User: The target is a glycosyl transferase family 28 C-terminal domain-containing protein from the Terrabacteria group. How can a 67-residue minibinder cover the site's greasy helical surfaces while accommodating the charges around them?

Target: MRIEMIFVAVGTTDFDDLVQTVDRFCPTLGEDVVMQIGHGHYEPQYARFFRFAPSLKPYYKSSSLVVAHGGLGTTIEVLEQGKPLVSVSNHDRYDRHQDDLLEILEAEGYLLWCRELSQLPEAIEQARRTTFKRYDRPECRIAEVIKDYLADYRGK

Starting binder: NEPFEELEFYAREFEEIEAALAADDDDAEAAEELAEDLFGRVVQFLHENGGSYFSPRRLLRAFLLPP

In silico complex, binder last:
């Protein structure tokens, strides 16, 4: 009997390739799979799914592992829950910061960045065996960083 | 001059948001959402404007990691 789940989060937009890829292999997994599919067109055949919820925190809490798109908000939200995270950049909605943020966080040991969808089964198995660092949101210092840059530029 | 004016605008917006984040009350959670949204817009602005003056990765590291 499965009593834990893998939660797949694609945000409020869409990520059909991710959803379809996971749905295709989820019958071989030992966990139940639940997916947030947002505005996606592909509807899972094997996994349970929903489009939107008031909060994803209950799904994070119930999960043993999260697979998610590389959105900043989703990524921080999952990491703060202390859950193993396998992240995939959404190239159809690609903006340049998803790859960069995933690279930074992976290098620090907070998550696993799966660069190719075909590698997701291996990435999930690797994440199960990995002890990730605990993530705590740092104090926001962006105003200072910008002001220091501007002061430096003007001093020249 | 528009890039520096926009950066000054973002710095002022972050000053307000960061003050709200320092408040230990319900406004802090709303401020976290605003900070994430505003941060995404600053990073996108830098990508669209070349980023030759200020690295988007520097802001990402500052937002994501402790000093």
């Amino acid at each position: 009997m499965r009593i834990e789940m893998i939660f797949v989060a694609v945000g409020t937009t869409d990520f059909d390739d991710l959803v379809q890829t996971v749905d295709r292999f989820c019958p071989t997994l030992g966990e139940d799979v639940v997916m947030q599919i947002g505005h996606g067109h592909y509807e899972p055949q094997y996994a349970r799914f929903f489009r939107f919820a008031p909060s994803l925190k209950p799904y994070y809490k119930s999960s043993s592992l999260v697979v998610a798109h590389g959105g900043l908000g989703t990524t921080i939200e999952v990491l703060e829950q202390g859950k193993p995270l396998v992240s995939v950049s959404n190239h159809d909605r690609y903006d340049r910061h998803q790859d960069d943020l995933l690279e930074i966080l992976e290098a620090e040991g907070y998550l696993l960045w799966c660069r190719e969808l075909s590698q997701l089964p291996e990435a999930i198995e690797q994440a199960r065996r990995t002890t990730f660092k605990r993530y705590d949101r740092p104090e926001c210092r962006i105003a200072e960083v910008i002001k220091d840059y501007l002061a430096d530029y003007r001093g020249k | 001059n528009e890039p520096f004016e926009e950066l000054e605008f973002y710095a002022r917006e972050f000053e307000e948001i960061e003050a709200a984040l320092a408040a230990d009350d319900d406004d802090a959670e709303a401020a976290e959402e605003l900070a994430e949204d505003l941060f995404g817009r600053v990073v996108q602005f830098l990508h669209e404007n070349g980023g030759s003056y200020f690295s988007p990765r520097r802001l990402l590291r500052a937002f994501l990691l402790p000093p």

Reply: Burying nonpolar surface generally helps, while burying a charge without a partner costs energy. All structures and binding effects here are a model's presumably reasonable guesses, not measurements. Mutations are always in the binder, and each mutant is compared with the reference, the best design so far.

User: Is binding better after p.Asn1Ser+p.Gly40Asn+p.Leu60Arg?

Reply: Better, yes, as predicted. In helix 3, Leu60 only rested against the target's Asp100. Arg60 forms a salt bridge with it, hydrogen-bonds to target His97 and lies along Ile104, while binder Arg57 gives up its own Asp100 bridge. Asn40 grazes target Leu72, and Ser1 makes no lasting contact. Arginine plausibly suits this acidic spot, though its contribution isn't isolated. All three mutations enter the reference.

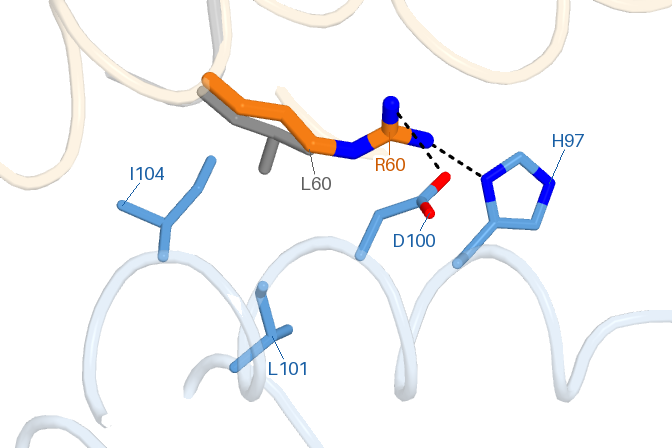
p.Leu60Arg beside target His97, Asp100, Leu101 and Ile104, with the old side chain gray, the new orange and the target blue. Throughout, dashed lines are the polar contacts of just the one model drawn; a bond that most other predictions lack is treated as absent in the text.

User: Where does p.Tyr53Asp+p.Arg60Ile+p.Phe63Leu land relative to the reference?

Reply: Far below it, in the prediction. Ile60 touches target Asp100 but cannot keep the salt bridge or the His97 hydrogen bond. Loop residue Asp53 loses tyrosine's contact with target Tyr153, while Leu63 keeps phenylalanine's partners with less bulk. The lost polar bonds may contribute.

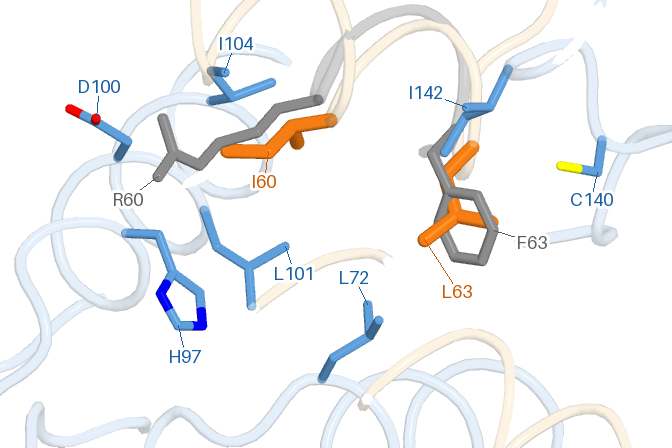
p.Arg60Ile and p.Phe63Leu with target Leu72, His97, Asp100, Cys140 and Ile142.

User: Predict the consequence of p.Glu36Met+p.Phe54His+p.Phe63Met for target engagement.

Reply: Probably much weaker engagement, with no reliable placement of the binder. In the reference, Glu36 pairs with target Arg137, Phe54 covers Ile146 and Tyr149, and Phe63 sits against Leu72, Cys140 and Ile142. Losing a charge pair and both phenyl rings could explain it.

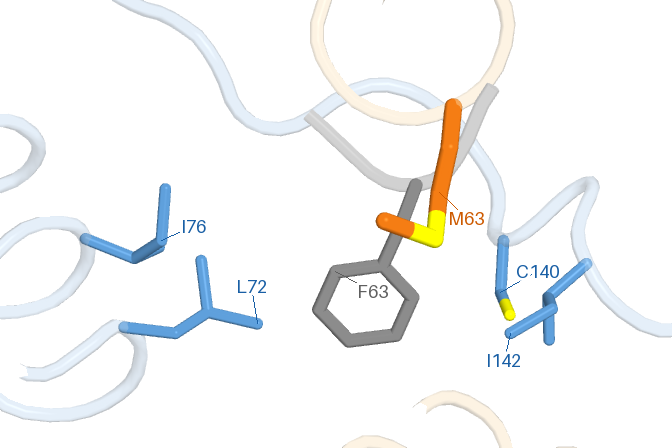
p.Phe63Met with target Leu72, Ile76, Cys140 and Ile142.

User: How would you characterise the impact of p.Ala11Val+p.Ala62Met+p.Phe63Asn on the bound state?

Reply: It is predicted to be greatly destabilised, and no trustworthy pose emerges. Ala11 lay against target Ile146 and Lys147, and Ala62's backbone bonded to target Arg141. Larger residues might crowd these spots, while Asn63 brings a polar amide to a greasy patch.

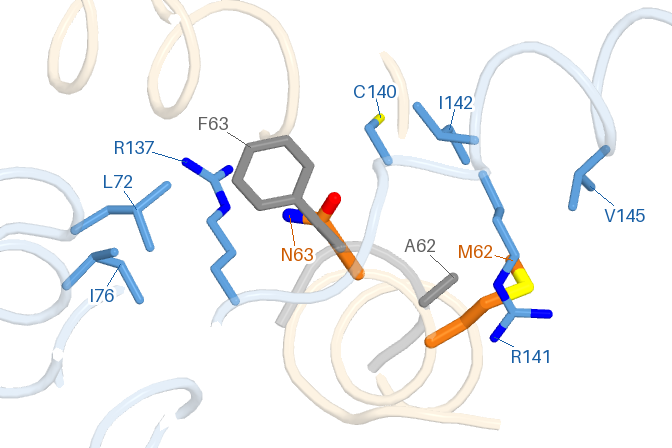
p.Phe63Asn and p.Ala62Met near target Leu72, Cys140, Arg141 and Ile142.

User: What is the expected binding outcome of p.Leu21Tyr+p.Arg58Val+p.Leu64Ile?

Reply: Probably greatly diminished binding. Ile64 keeps leucine's contacts with target Leu101, Ile104 and Leu105, and Tyr21 remains marginal. Val58 merely brushes target Val145, where arginine covered it and Tyr149. Binder Glu18 also loses its hydrogen bonds to the backbone of target Ile142 and Ala143, so the damage may be spread out.

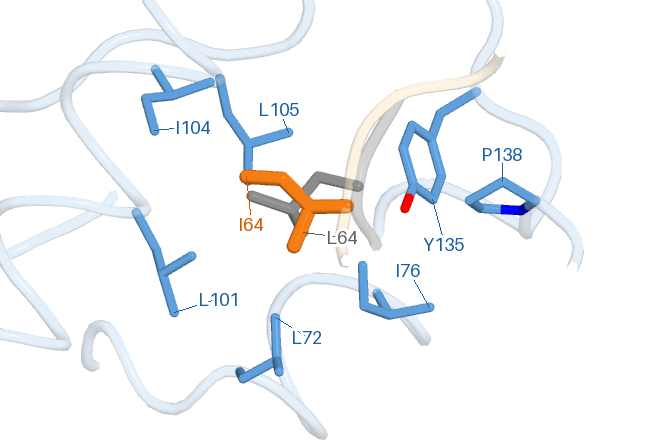
p.Leu64Ile among target Leu101, Ile104, Leu105 and Tyr135.

User: Is binding better after p.Phe14Ile+p.Asn40Trp+p.Phe54Tyr?

Reply: No, it is predicted to be far worse, without a dependable pose. Phe14, in helix 1, covered target Cys140, Ile142 and Ala143, which isoleucine may not span. Trp40 adds bulk near target Leu72, and Tyr54 adds a hydroxyl at a largely nonpolar contact.

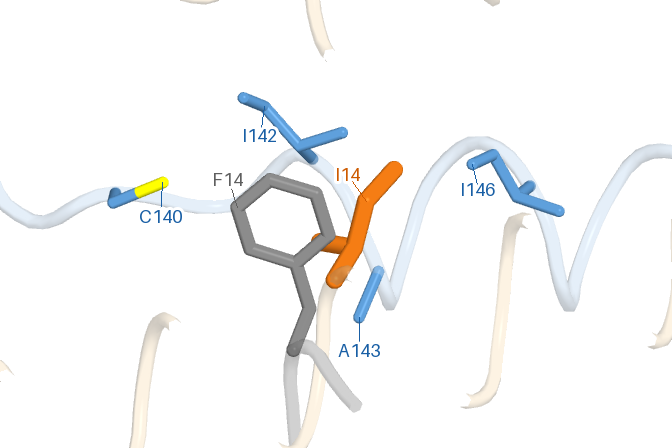
p.Phe14Ile with target Cys140, Ile142, Ala143 and Ile146.

User: Where does p.Phe54Leu+p.Phe63Leu+p.Pro67Phe land?

Reply: Far below the reference, and the model cannot settle on a pose. Both leucines remain greasy, so ring size or shape may matter. However, replacing terminal Pro67, which touched target Arg141, clouds that inference.

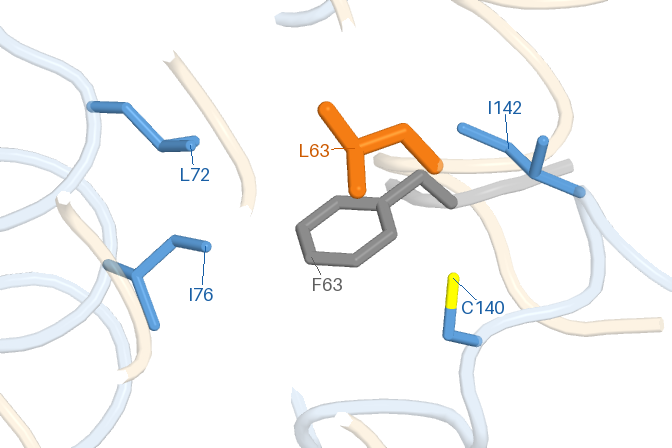
p.Phe63Leu beside target Leu72, Ile76, Cys140 and Ile142.

User: Predict what p.Tyr53Asp+p.Leu64Ile+p.Leu65Phe does to engagement.

Reply: Probably much weaker engagement, with the binding mode unresolved. Leu65 fitted against target Ile104, Glu108 and Tyr110, where a ring may be too large. Asp53 and Ile64 have each appeared in another poor mutant, so either could share the blame.

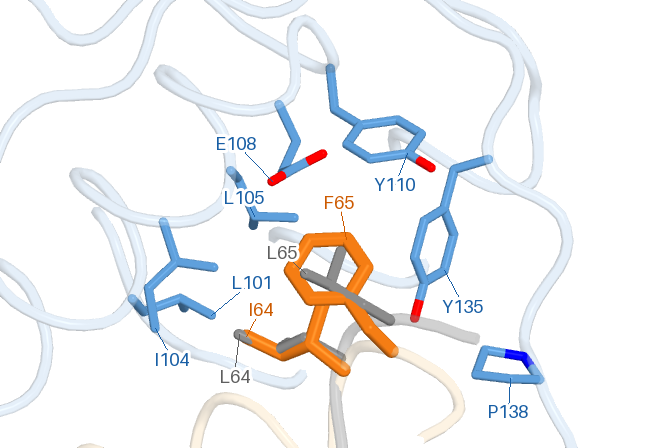
p.Leu64Ile and p.Leu65Phe with target Leu101, Ile104, Glu108 and Tyr110.

User: How does p.Phe54Tyr+p.Leu59Lys+p.Arg61Lys affect the bound state?

Reply: The model suggests severe destabilisation and offers no credible pose. Lys59 puts a charge where leucine met target Ile142 and Val145, a likely penalty. Lys61 retains the charge that paired with target Glu108, but has less reach, and Tyr54 again adds a hydroxyl.

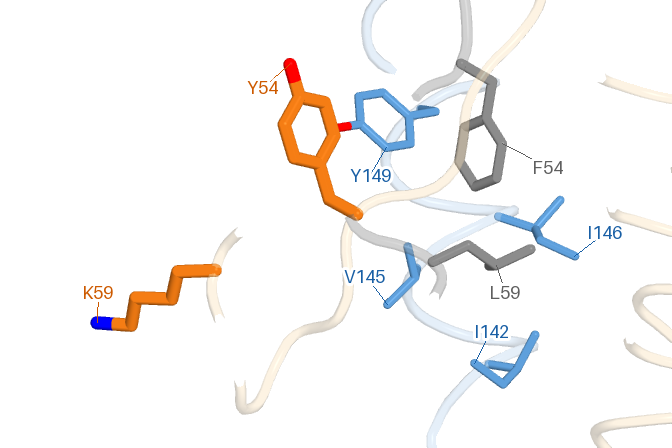
p.Phe54Tyr and p.Leu59Lys, laid onto the reference pose, with target Ile142, Val145, Ile146 and Tyr149.

User: What outcome is expected for p.Glu18Ile+p.Glu32Trp+p.Glu36Asn?

Reply: Probably sharply diminished binding. Ile18 still touches target Cys140 but cannot hydrogen-bond to the backbone of Ile142 and Ala143. In helix 2, Trp32 gains contact with target Ile76, yet both it and Asn36 forfeit their salt bridges to Arg137. Extra nonpolar contact apparently fails to replace these carboxylates.

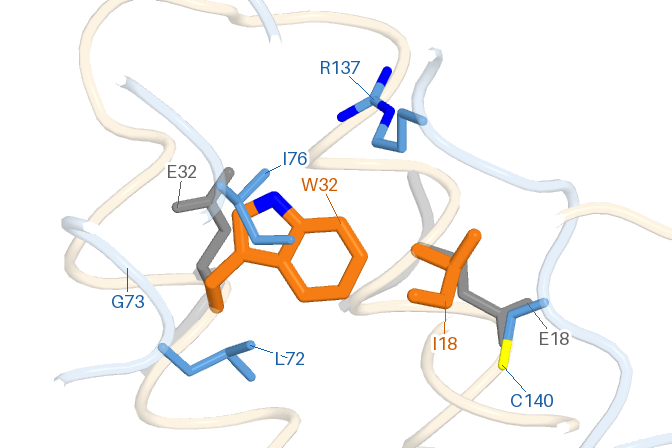
p.Glu18Ile and p.Glu32Trp, with the old binder laid onto the new pose, near target Ile76, Arg137 and Cys140.

User: Is binding better after p.Leu7Glu+p.Phe14Gln+p.Pro66Ile?

Reply: No, the prediction is far worse, and the binder's placement is uncertain. Leu7 met target Leu150, and Phe14 covered the patch around Ile142. Making both polar plausibly spoils helix 1's greasy face. Pro66 had only glancing contacts.

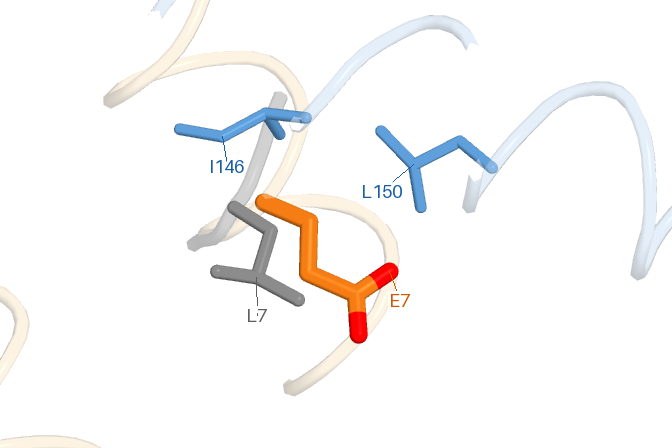
p.Leu7Glu, laid onto the reference pose, with target Ile146 and Leu150.

User: Where does p.Glu32Asp+p.Arg57His+p.Ala62Asp fall?

Reply: Far below the reference, as modelled. Asp32 keeps its bridge to target Arg137 and Asp62 gains one to Arg141, but His57 loses arginine's bridge to Glu103. Binder Glu36 also leaves target Arg137, and Glu18 loses its bond to Ile142. A new charge pair may not repay disruption elsewhere.

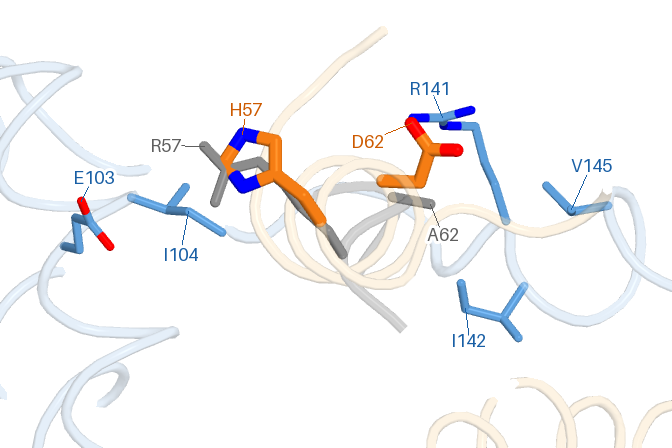
p.Ala62Asp and p.Arg57His with target Glu103, Ile104 and Arg141.

User: Predict engagement after p.Glu36Gln+p.Phe54Trp+p.Phe63Asp.

Reply: Probably much weaker, with no convincing complex. Asp63 would bury a charge against target Leu72 and Ile142, Gln36 cannot form the Arg137 salt bridge, and Trp54 may be oversized beside target Tyr149.

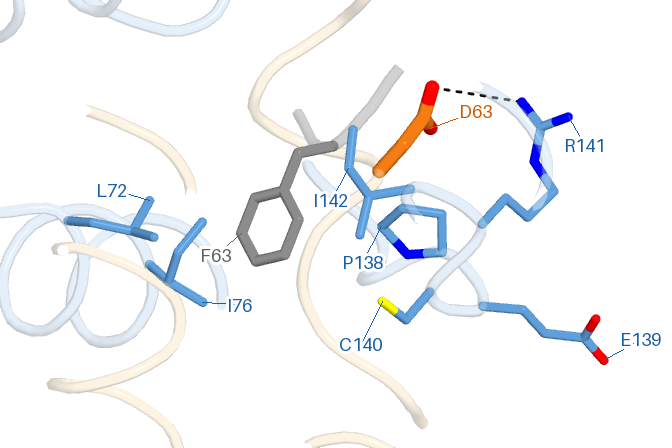
p.Phe63Asp near target Leu72, Ile76, Cys140 and Ile142.

User: How would you characterise the bound state after p.Pro3Val+p.Ala31Tyr+p.Pro67Asn?

Reply: It is predicted to be stabilised. Positions 3 and 31 make no lasting target contact before or after, and Asn67 touches target Arg141 as proline did. Elsewhere, binder Phe14 gains target Ile146, while binder Ser55 and Leu59 engage target Tyr149. The mutated residues' own contacts don't explain the gain. All three are carried into the reference.

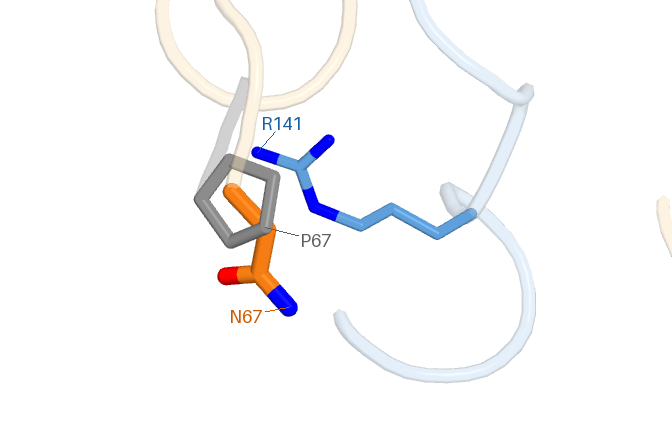
p.Pro67Asn beside target Arg141.

User: What is expected from p.Phe4Arg+p.Ala28Asp+p.Phe63Leu?

Reply: Probably greatly diminished binding against the new reference. Arg4 loses phenylalanine's contact with target Tyr153 and approaches the like-charged Arg154. Leu63 no longer reaches target Leu72 or Ile76, and position 28 stays off the interface. Repulsion and thinner packing may both count.

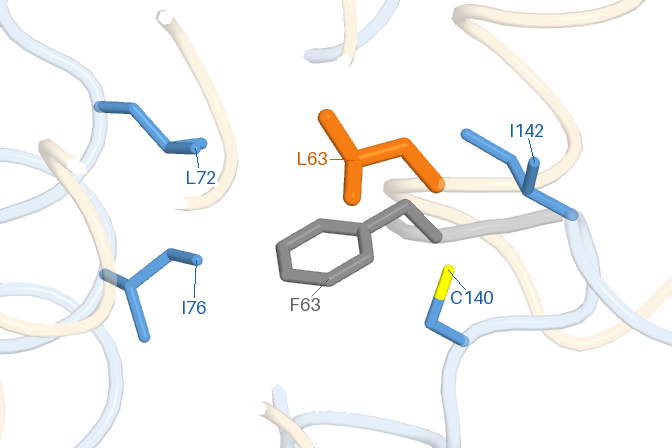
p.Phe63Leu with target Leu72, Ile76, Cys140 and Ile142.

User: Is binding better after p.Glu15Gln+p.Glu32Met+p.Phe39Leu?

Reply: No, it is computed to be far worse. Gln15 loses the salt bridge to target Lys147 and touches Ala143 instead, while Met32 contacts Arg137 without pairing charges. Leu39 only skims target Ile142, where phenylalanine covered it and Leu72. Charge pairing and packing both appear to suffer.

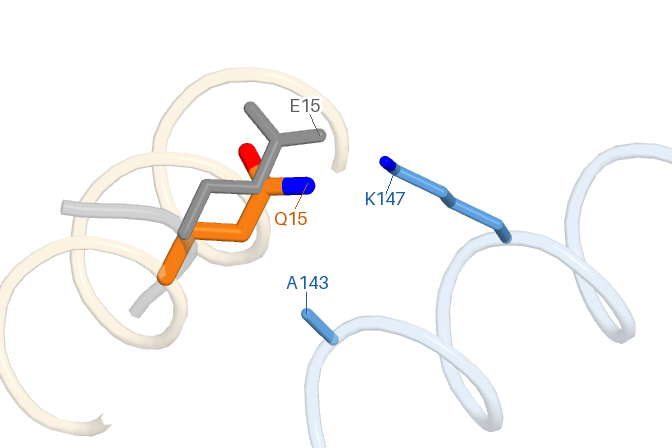
p.Glu15Gln with target Ala143 and Lys147.

User: Which design is best overall, and what does this target want?

Reply: The best predicted binder, with a confidently modelled interface, carries p.Asn1Ser+p.Pro3Val+p.Ala31Tyr+p.Gly40Asn+p.Leu60Arg+p.Pro67Asn.

Its sequence: SEVFEELEFYAREFEEIEAALAADDDDAEAYEELAEDLFNRVVQFLHENGGSYFSPRRLRRAFLLPN

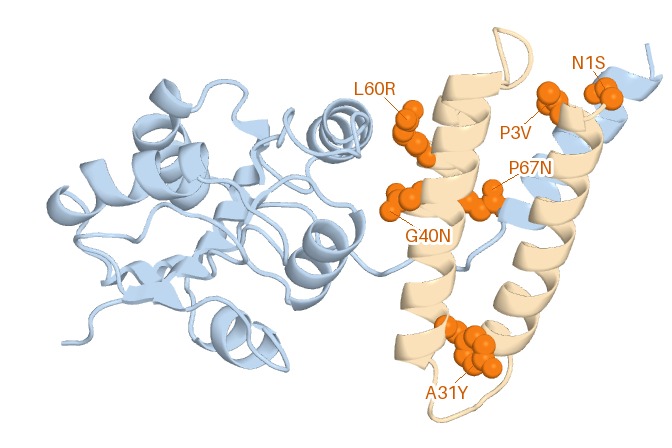
The final complex, with the target pale blue, the binder pale orange and side chains differing from the start as orange spheres.

Mutations always came in groups, so individual preferences are inferred. The predictions favor a nonpolar centre: binder Phe14, Phe39 and Phe63 around target Ile142, Phe54 and Leu59 on Tyr149, Phe4 and Leu7 on Leu150, and Leu64 and Leu65 by Ile104. Every mutant replacing Phe54 or Phe63 fared far worse, even with similar side chains.

Around that centre, they favor matched polar groups. Binder Glu18 bonds to the backbone of target Ile142 and Ala143, Glu15 pairs with Lys147, and Glu32 and Glu36 with Arg137. Binder Arg57, Arg60 and Arg61 meet target Glu103, Asp100 and Glu108, respectively.

They disfavor shrinking the phenylalanines, putting polar groups on the greasy patches, neutralising paired charges and placing a positive charge near target Arg154.